User: The target is a DUF427 domain-containing protein: MKGLNPKYNIKTIGGLNSMAHPAPGFKENPDHKVEISPLNGNLEIRAKGIKVATTAKALSVKESGLPEVFYIPLCDVNQQVLLESKTTSYCPFKGRANYWSIQANGKNITDAAWEYKDPYEECITLKEHVAFYSSKVDMTRG

The starting nanobody, numbered sequentially along its chain: EVQLVESGGGVVQPGGSLRLSCVASRITYRLLYMAWYRQTPGNQRDWLATILIKGKAFYADSVKGRFTVSRDNAKNTVYLQMNSLRPEDTALYYCRDDQRDYWGQGTLVTVSS

Co-folded model of the target and the binder:
Amino acid sequence: MKGLNPKYNIKTIGGLNSMAHPAPGFKENPDHKVEISPLNGNLEIRAKGIKVATTAKALSVKESGLPEVFYIPLCDVNQQVLLESKTTSYCPFKGRANYWSIQANGKNITDAAWEYKDPYEECITLKEHVAFYSSKVDMTRG
Amino acid sequence: EVQLVESGGGVVQPGGSLRLSCVASRITYRLLYMAWYRQTPGNQRDWLATILIKGKAFYADSVKGRFTVSRDNAKNTVYLQMNSLRPEDTALYYCRDDQRDYWGQGTLVTVSS
């Protein structure tokens, strides 16, 4: 075996970059839409009086039958207040989600945010972004 | 607000089977995809399976081949058929509308001799 061989690749060995898999959900639901675009303006996330994120580079995700969700680049999040969770979930259009809790001002907000670390091909632009539940944080647009 | 109610839990011996149901009411939108989770005391909820509105299902490796999810859209009901049950399947089982973060109250499954 010659180590990482491109032919051998991504599904089996994890070859070079960008070998995201097609999302299986679209075969079942071809009319399902997931539209990812830049959010105009600024977005600020606060929890328990602490600023958790501020960004001008958020993504807006509009998905069939769902409320709009904003995804924030991880580099624009105050990662010192994030605590990695063992909780996971699965979306047949986006992939497996990993969760983050927020610890701020002595308070814990369990599984307040999620991230697709290896999104399916159709949603690859969500890589290295995190979304927050609007019921668990305060969101302000500028 | 949607309301999800699980049922069908109970006590079974190892190797046995159970069929869980999740009935959704107060629905003002289509349930595009629904999921089953389970939780043991002191642990986080683990994803088990997701089913799309047209019936295609996806499973966690830990239950693939033993569990089957199905749905009846006319009744707004999702089912989890659990076969070849093991003591480690003992847990509180939940259904969830993952997109909107709505959970049922859970139904307890106990697998013991």

Expert: All structures and binding effects here are computed predictions, untested by experiment.

User: Does the binder with L32->I and D101->S bind less or more avidly than the starting design?

Expert: About equally avidly, by prediction, so neither mutation is kept. In CDR1, L32 only grazes the target, whereas I32 packs against target N29 and F93. In CDR3, S101 gives up the aspartate's contact with target Y133. The pose shifts and binder Y33 loses its hydrogen bond to target E63, so gains and losses may cancel.

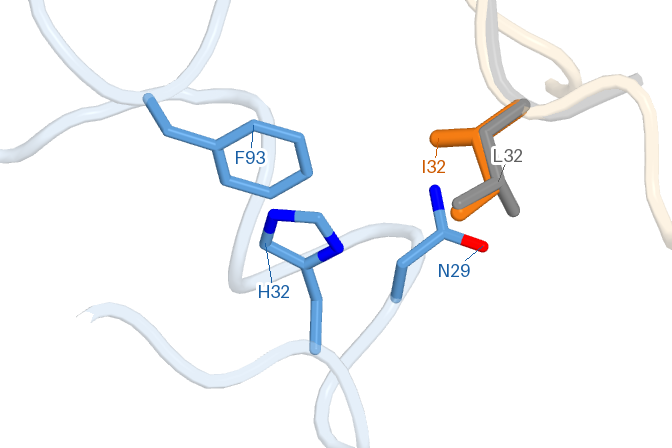
L32->I near target N29, H32 and F93 (blue), with the old side chain gray, the new one orange and the old binder overlaid on the new pose. In every panel, a dashed line is a polar contact in that particular model; the text follows the consensus of the predictions, so the two can differ.

User: Would L52->Q with R100->L hurt how the binder sticks?

Expert: No, little effect is predicted, and the starting design stays. In CDR2, Q52 keeps leucine's contacts with target E28 and P92 and adds a hydrogen bond to the G25 backbone. Binder L100 rests on target P67, giving up arginine's packing on L66 and its bond to the G65 backbone. One backbone bond may offset the other.

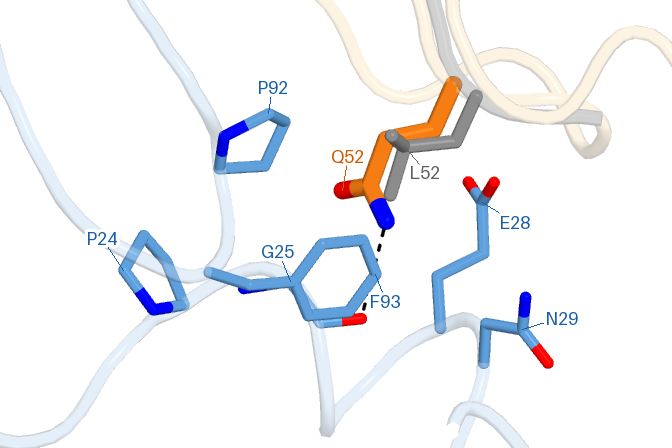
L52->Q near target G25, E28 and P92.

User: Is D101->T bad news for binding?

Expert: Yes, predicted binding suffers, so it is dropped. Aspartate packs against target Y133, while threonine hardly reaches it, and binder R96 loses its hydrogen bond to the same tyrosine. The aspartate may help organize this patch.

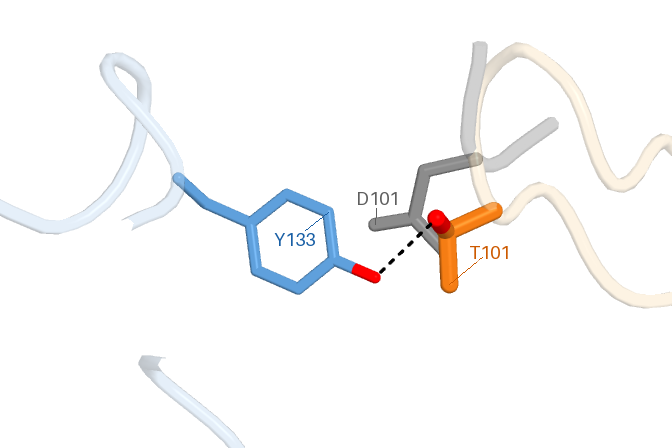
D101->T near target Y133.

User: Should the mutant with F58->M and D101->F be considered a downgrade?

Expert: Yes, a predicted downgrade, and both are discarded. Binder F58 originally lies against target P24, Y90 and P92, and binder D101 against target Y133. The mutant cannot be placed reliably on the target, so its contacts offer no explanation.

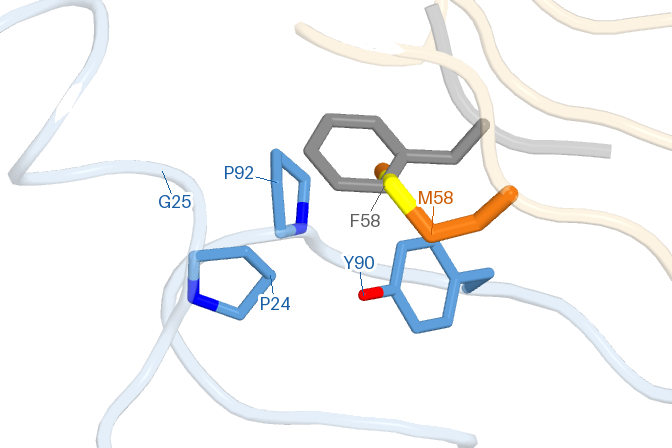
F58->M near target P24, Y90 and P92.

User: Do Y29->F and F58->Y give better affinity than the best design so far?

Expert: Yes, far better predicted affinity, and both carry forward. Binder Y58 keeps the ring contacts with target P24, Y90 and P92 and adds hydrogen bonds to E28 and N29. Tyrosine's hydroxyl plausibly suits the polar rim of this patch. Binder position 29 has no lasting target contact before or after, but the paired mutations cannot be credited separately.

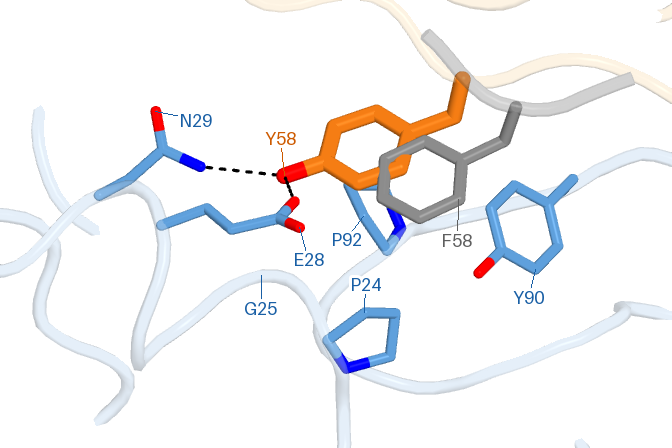
F58->Y near target P24, E28, N29, Y90 and P92.

User: Does L32->P strengthen or weaken the complex?

Expert: It strengthens the modeled complex and is kept. Proline retains leucine's contacts with target G65 and L66 and adds H32, and its rigid ring may steady CDR1. Binder L52 and K54 now meet target N29. Binder Y58 loses its bonds to target E28 and N29, so an improvement is possible without them.

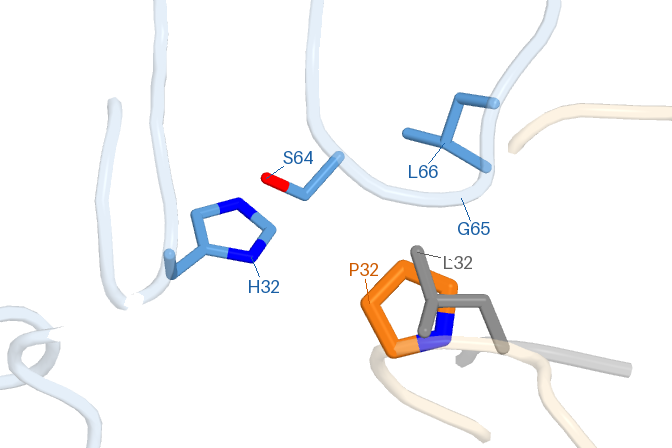
L32->P near target H32, G65 and L66.

User: Does the Y58->V mutant bind less or more avidly than the best design so far?

Expert: Less avidly, by prediction, so Y58 stays. Tyrosine bonds to the backbone of target P24 and covers P24, Y90 and P92, while valine reaches only G25 and P92, and the pose shifts. A short, branched side chain seems unable to span this surface.

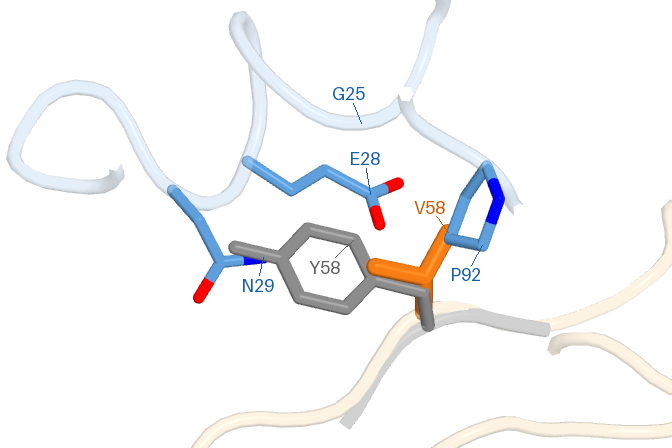
Y58->V near target G25 and P92, with the old binder overlaid on the new pose.

User: Would P32->M with K56->Y hurt binding?

Expert: No, the pair is predicted to help and joins the best design so far. Binder M32 keeps target G65 and L66 but lets go of H32, and binder Y56 lies against target E28 as lysine does. Elsewhere, binder Y37 gains a hydrogen bond to the target's T88 backbone, and binder Y58 regains one to target E28. The benefit may be partly indirect, and neither mutation is tested alone.

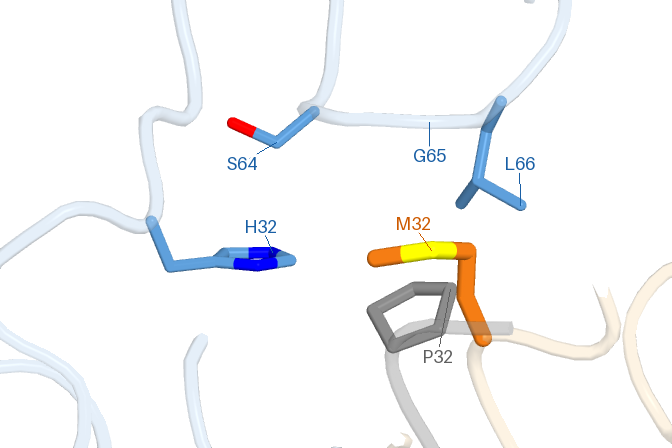
P32->M near target H32, G65 and L66.

User: Is Y33->K with L52->V bad news?

Expert: Yes, predicted binding suffers, and neither is kept. Binder Y33 hydrogen-bonds to target E63 and packs against L66, C91 and F93, while binder L52 touches target N29, P92 and F93. Neither replacement holds a lasting contact, and the binder sits in a different pose. A charged lysine and a shorter valine probably fit this largely nonpolar surface poorly.

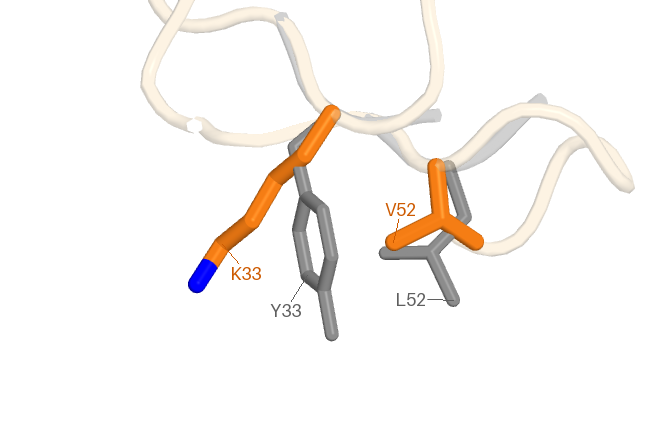
Y33->K and L52->V, with the old binder overlaid on the new pose and no target residue close enough to draw.

User: Does D98->E count as a downgrade?

Expert: Yes, a large predicted downgrade, so D98 stays. Both residues bond to target Y133 through their backbone, and glutamate keeps the charge while adding one carbon. Binder D101 stops packing against target K136, but the contacts do not explain so large a drop.

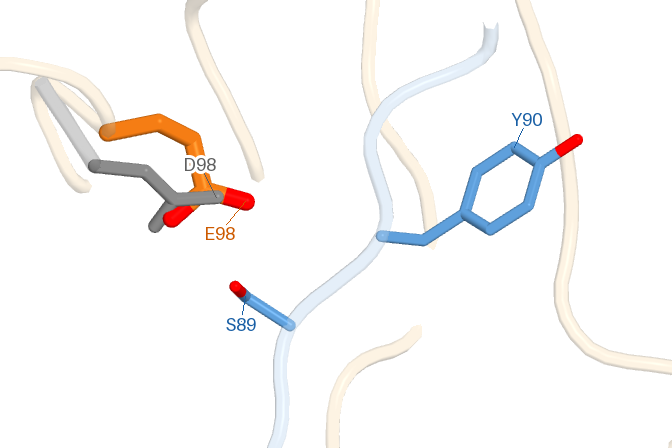
D98->E near target S89 and Y90.

User: Do Y58->V and D101->Y give better affinity than the best design so far?

Expert: No, far poorer predicted affinity, and both are dropped. Valine touches target E28 and P92 but loses P24, Y90 and the hydrogen bonds to E28 and N29. Binder Y101 packs against target Y99, D111 and Y133 and bonds to D111, but forfeits aspartate's salt bridge with target K136. The new contacts apparently cannot cover the combined losses.

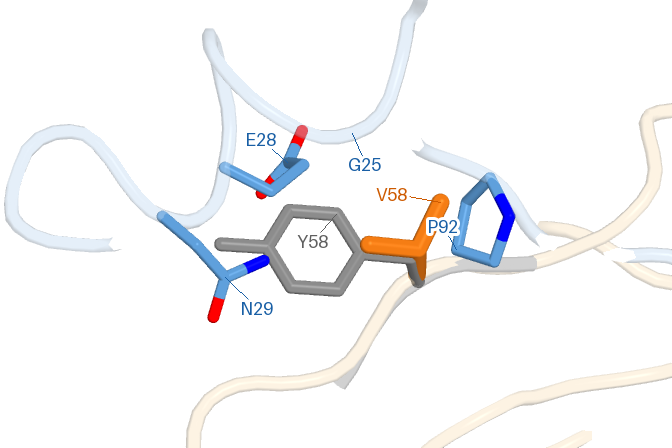
Y58->V near target E28, N29 and P92, with the old binder overlaid on the new pose.

User: Does D101->S alone strengthen or weaken the complex?

Expert: It weakens the modeled complex, so D101 stays. Serine still touches target Y133 but has no charge to pair with K136, a likely cost. Binder Y37 also loses its bond to target T88. The earlier neutral result with serine includes L32->I and starts from a design without this salt bridge.

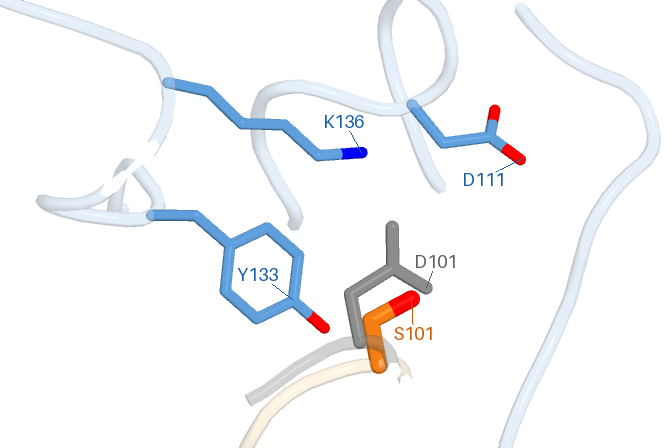
D101->S near target D111, Y133 and K136.

User: Does the L52->M mutant bind less or more avidly?

Expert: About equally avidly in the prediction, so L52 remains. Methionine, also nonpolar, keeps target N29, P92 and F93 and adds H32. Binder Y33 gains packing too, but binder Y37 loses its bond to target T88 and binder D101 its packing on target K136, perhaps evening things out.

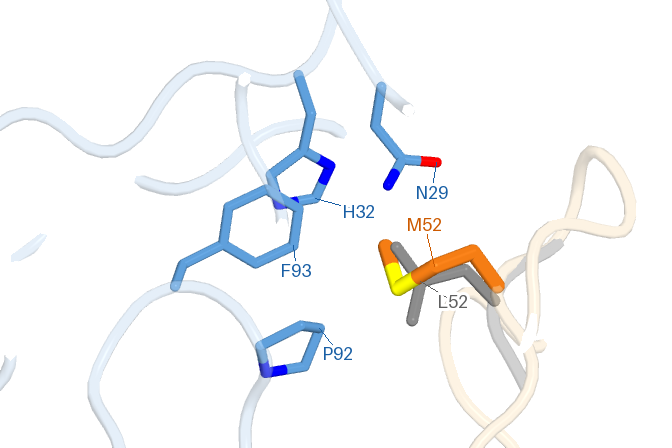
L52->M near target N29, H32, P92 and F93.

User: Would Y58->W with R96->M hurt how the binder sticks?

Expert: Yes, it is predicted to hurt badly, and neither is kept. Tryptophan packs against target Y90, C91 and P92 and bonds to the Y90 backbone, but loses tyrosine's hold on P24, E28 and N29. Methionine cannot make arginine's hydrogen bonds to target Y99 and Y133, and only brushes Y133. The pose shifts, and either mutation could contribute.

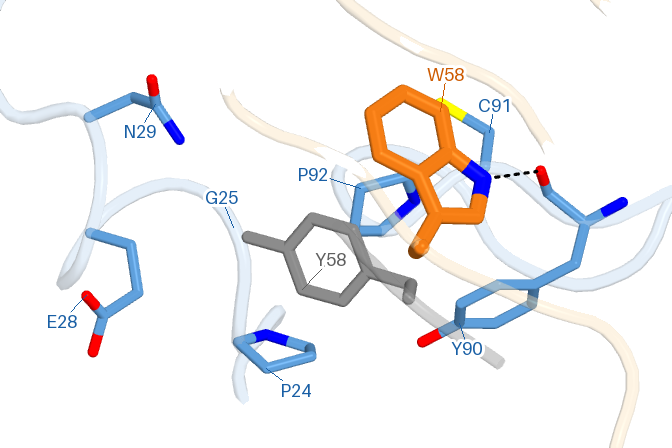
Y58->W near target Y90, C91 and P92.

User: Is R96->H bad news for binding?

Expert: Yes, predicted binding suffers greatly, so R96 stays. Histidine loses the bonds to target Y99 and Y133 and scarcely reaches the latter. Binder Y58 also loses its contacts with target P24 and N29. This single mutation suggests that arginine's length and hydrogen-bond donors matter here.

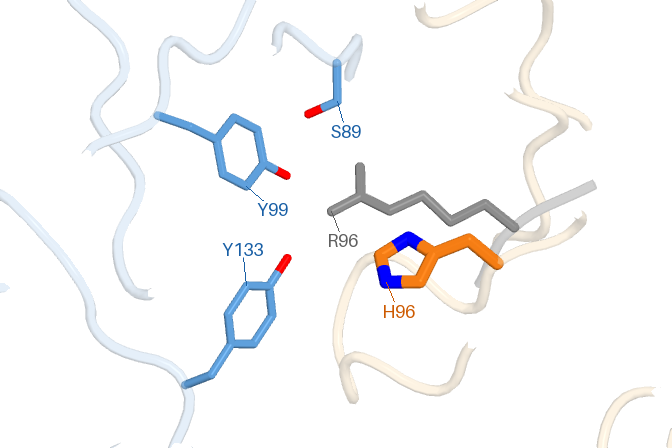
R96->H near target S89, Y99 and Y133.

User: Is Y58->Q with R100->Y a downgrade from the best design so far?

Expert: Yes, a large predicted downgrade, and both are discarded. Glutamine keeps only target Y90, losing P24, P92 and the bonds to E28 and N29, which suggests that polarity cannot replace the ring. Binder Y100 packs against target P67, which arginine only skims, while binder K54 loses a salt bridge with target D31. Neither mutation can be blamed alone.

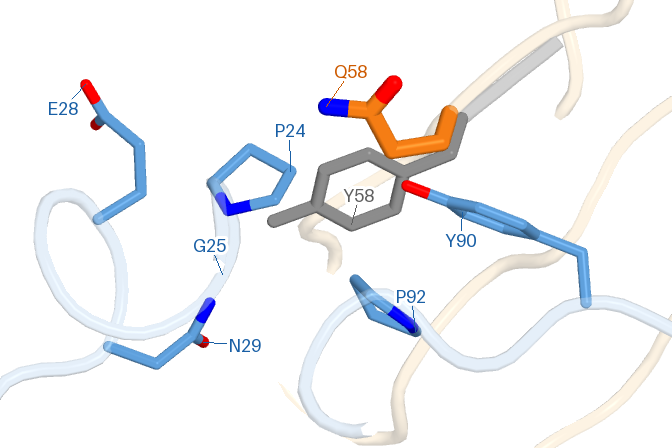
Y58->Q near target P24, E28, N29, Y90 and P92.

User: Which design comes out best overall?

Expert: The one carrying Y29->F, L32->M, K56->Y and F58->Y, predicted to bind far better than the start: EVQLVESGGGVVQPGGSLRLSCVASRITFRLMYMAWYRQTPGNQRDWLATILIKGYAYYADSVKGRFTVSRDNAKNTVYLQMNSLRPEDTALYYCRDDQRDYWGQGTLVTVSS

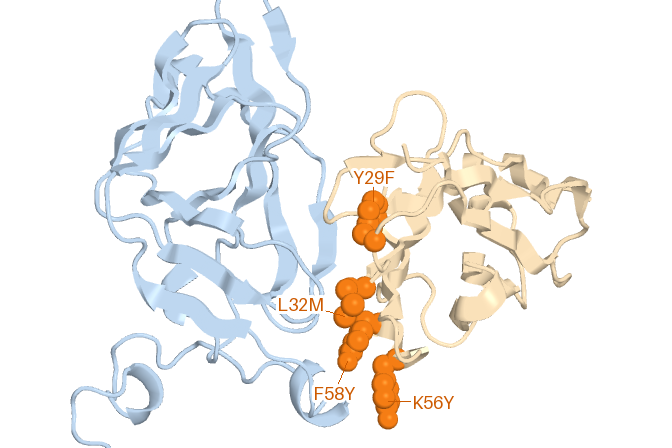
The final complex, with the target pale blue, the binder pale orange and side chains that differ from the start as orange spheres.

User: What does this target want from a binder?

Expert: The predictions favor aromatic and nonpolar cover over target Y90 to F93, edged by hydrogen bonds. Tyrosine at binder position 58 spans target P24, Y90 and P92 while bonding to E28 and N29. Binder Y33 covers target C91 and F93 and bonds to E63, and binder position 52 takes leucine or methionine. Binder Y37, W47 and T50 support this patch, though none is varied.

In CDR3, they favor arginine at 96 for target Y99 and Y133, aspartate at 101 for target K136, and aspartate over glutamate at 98. Binder position 32 accepts several nonpolar side chains, while binder F29, M32 and Y56 are supported only as parts of paired mutations.

They argue against shortening binder R96, removing the charge at D101, or replacing Y33 and L52 together with lysine and valine. Every mutant that replaces binder Y58 is also predicted to bind worse, although only valine is tested alone.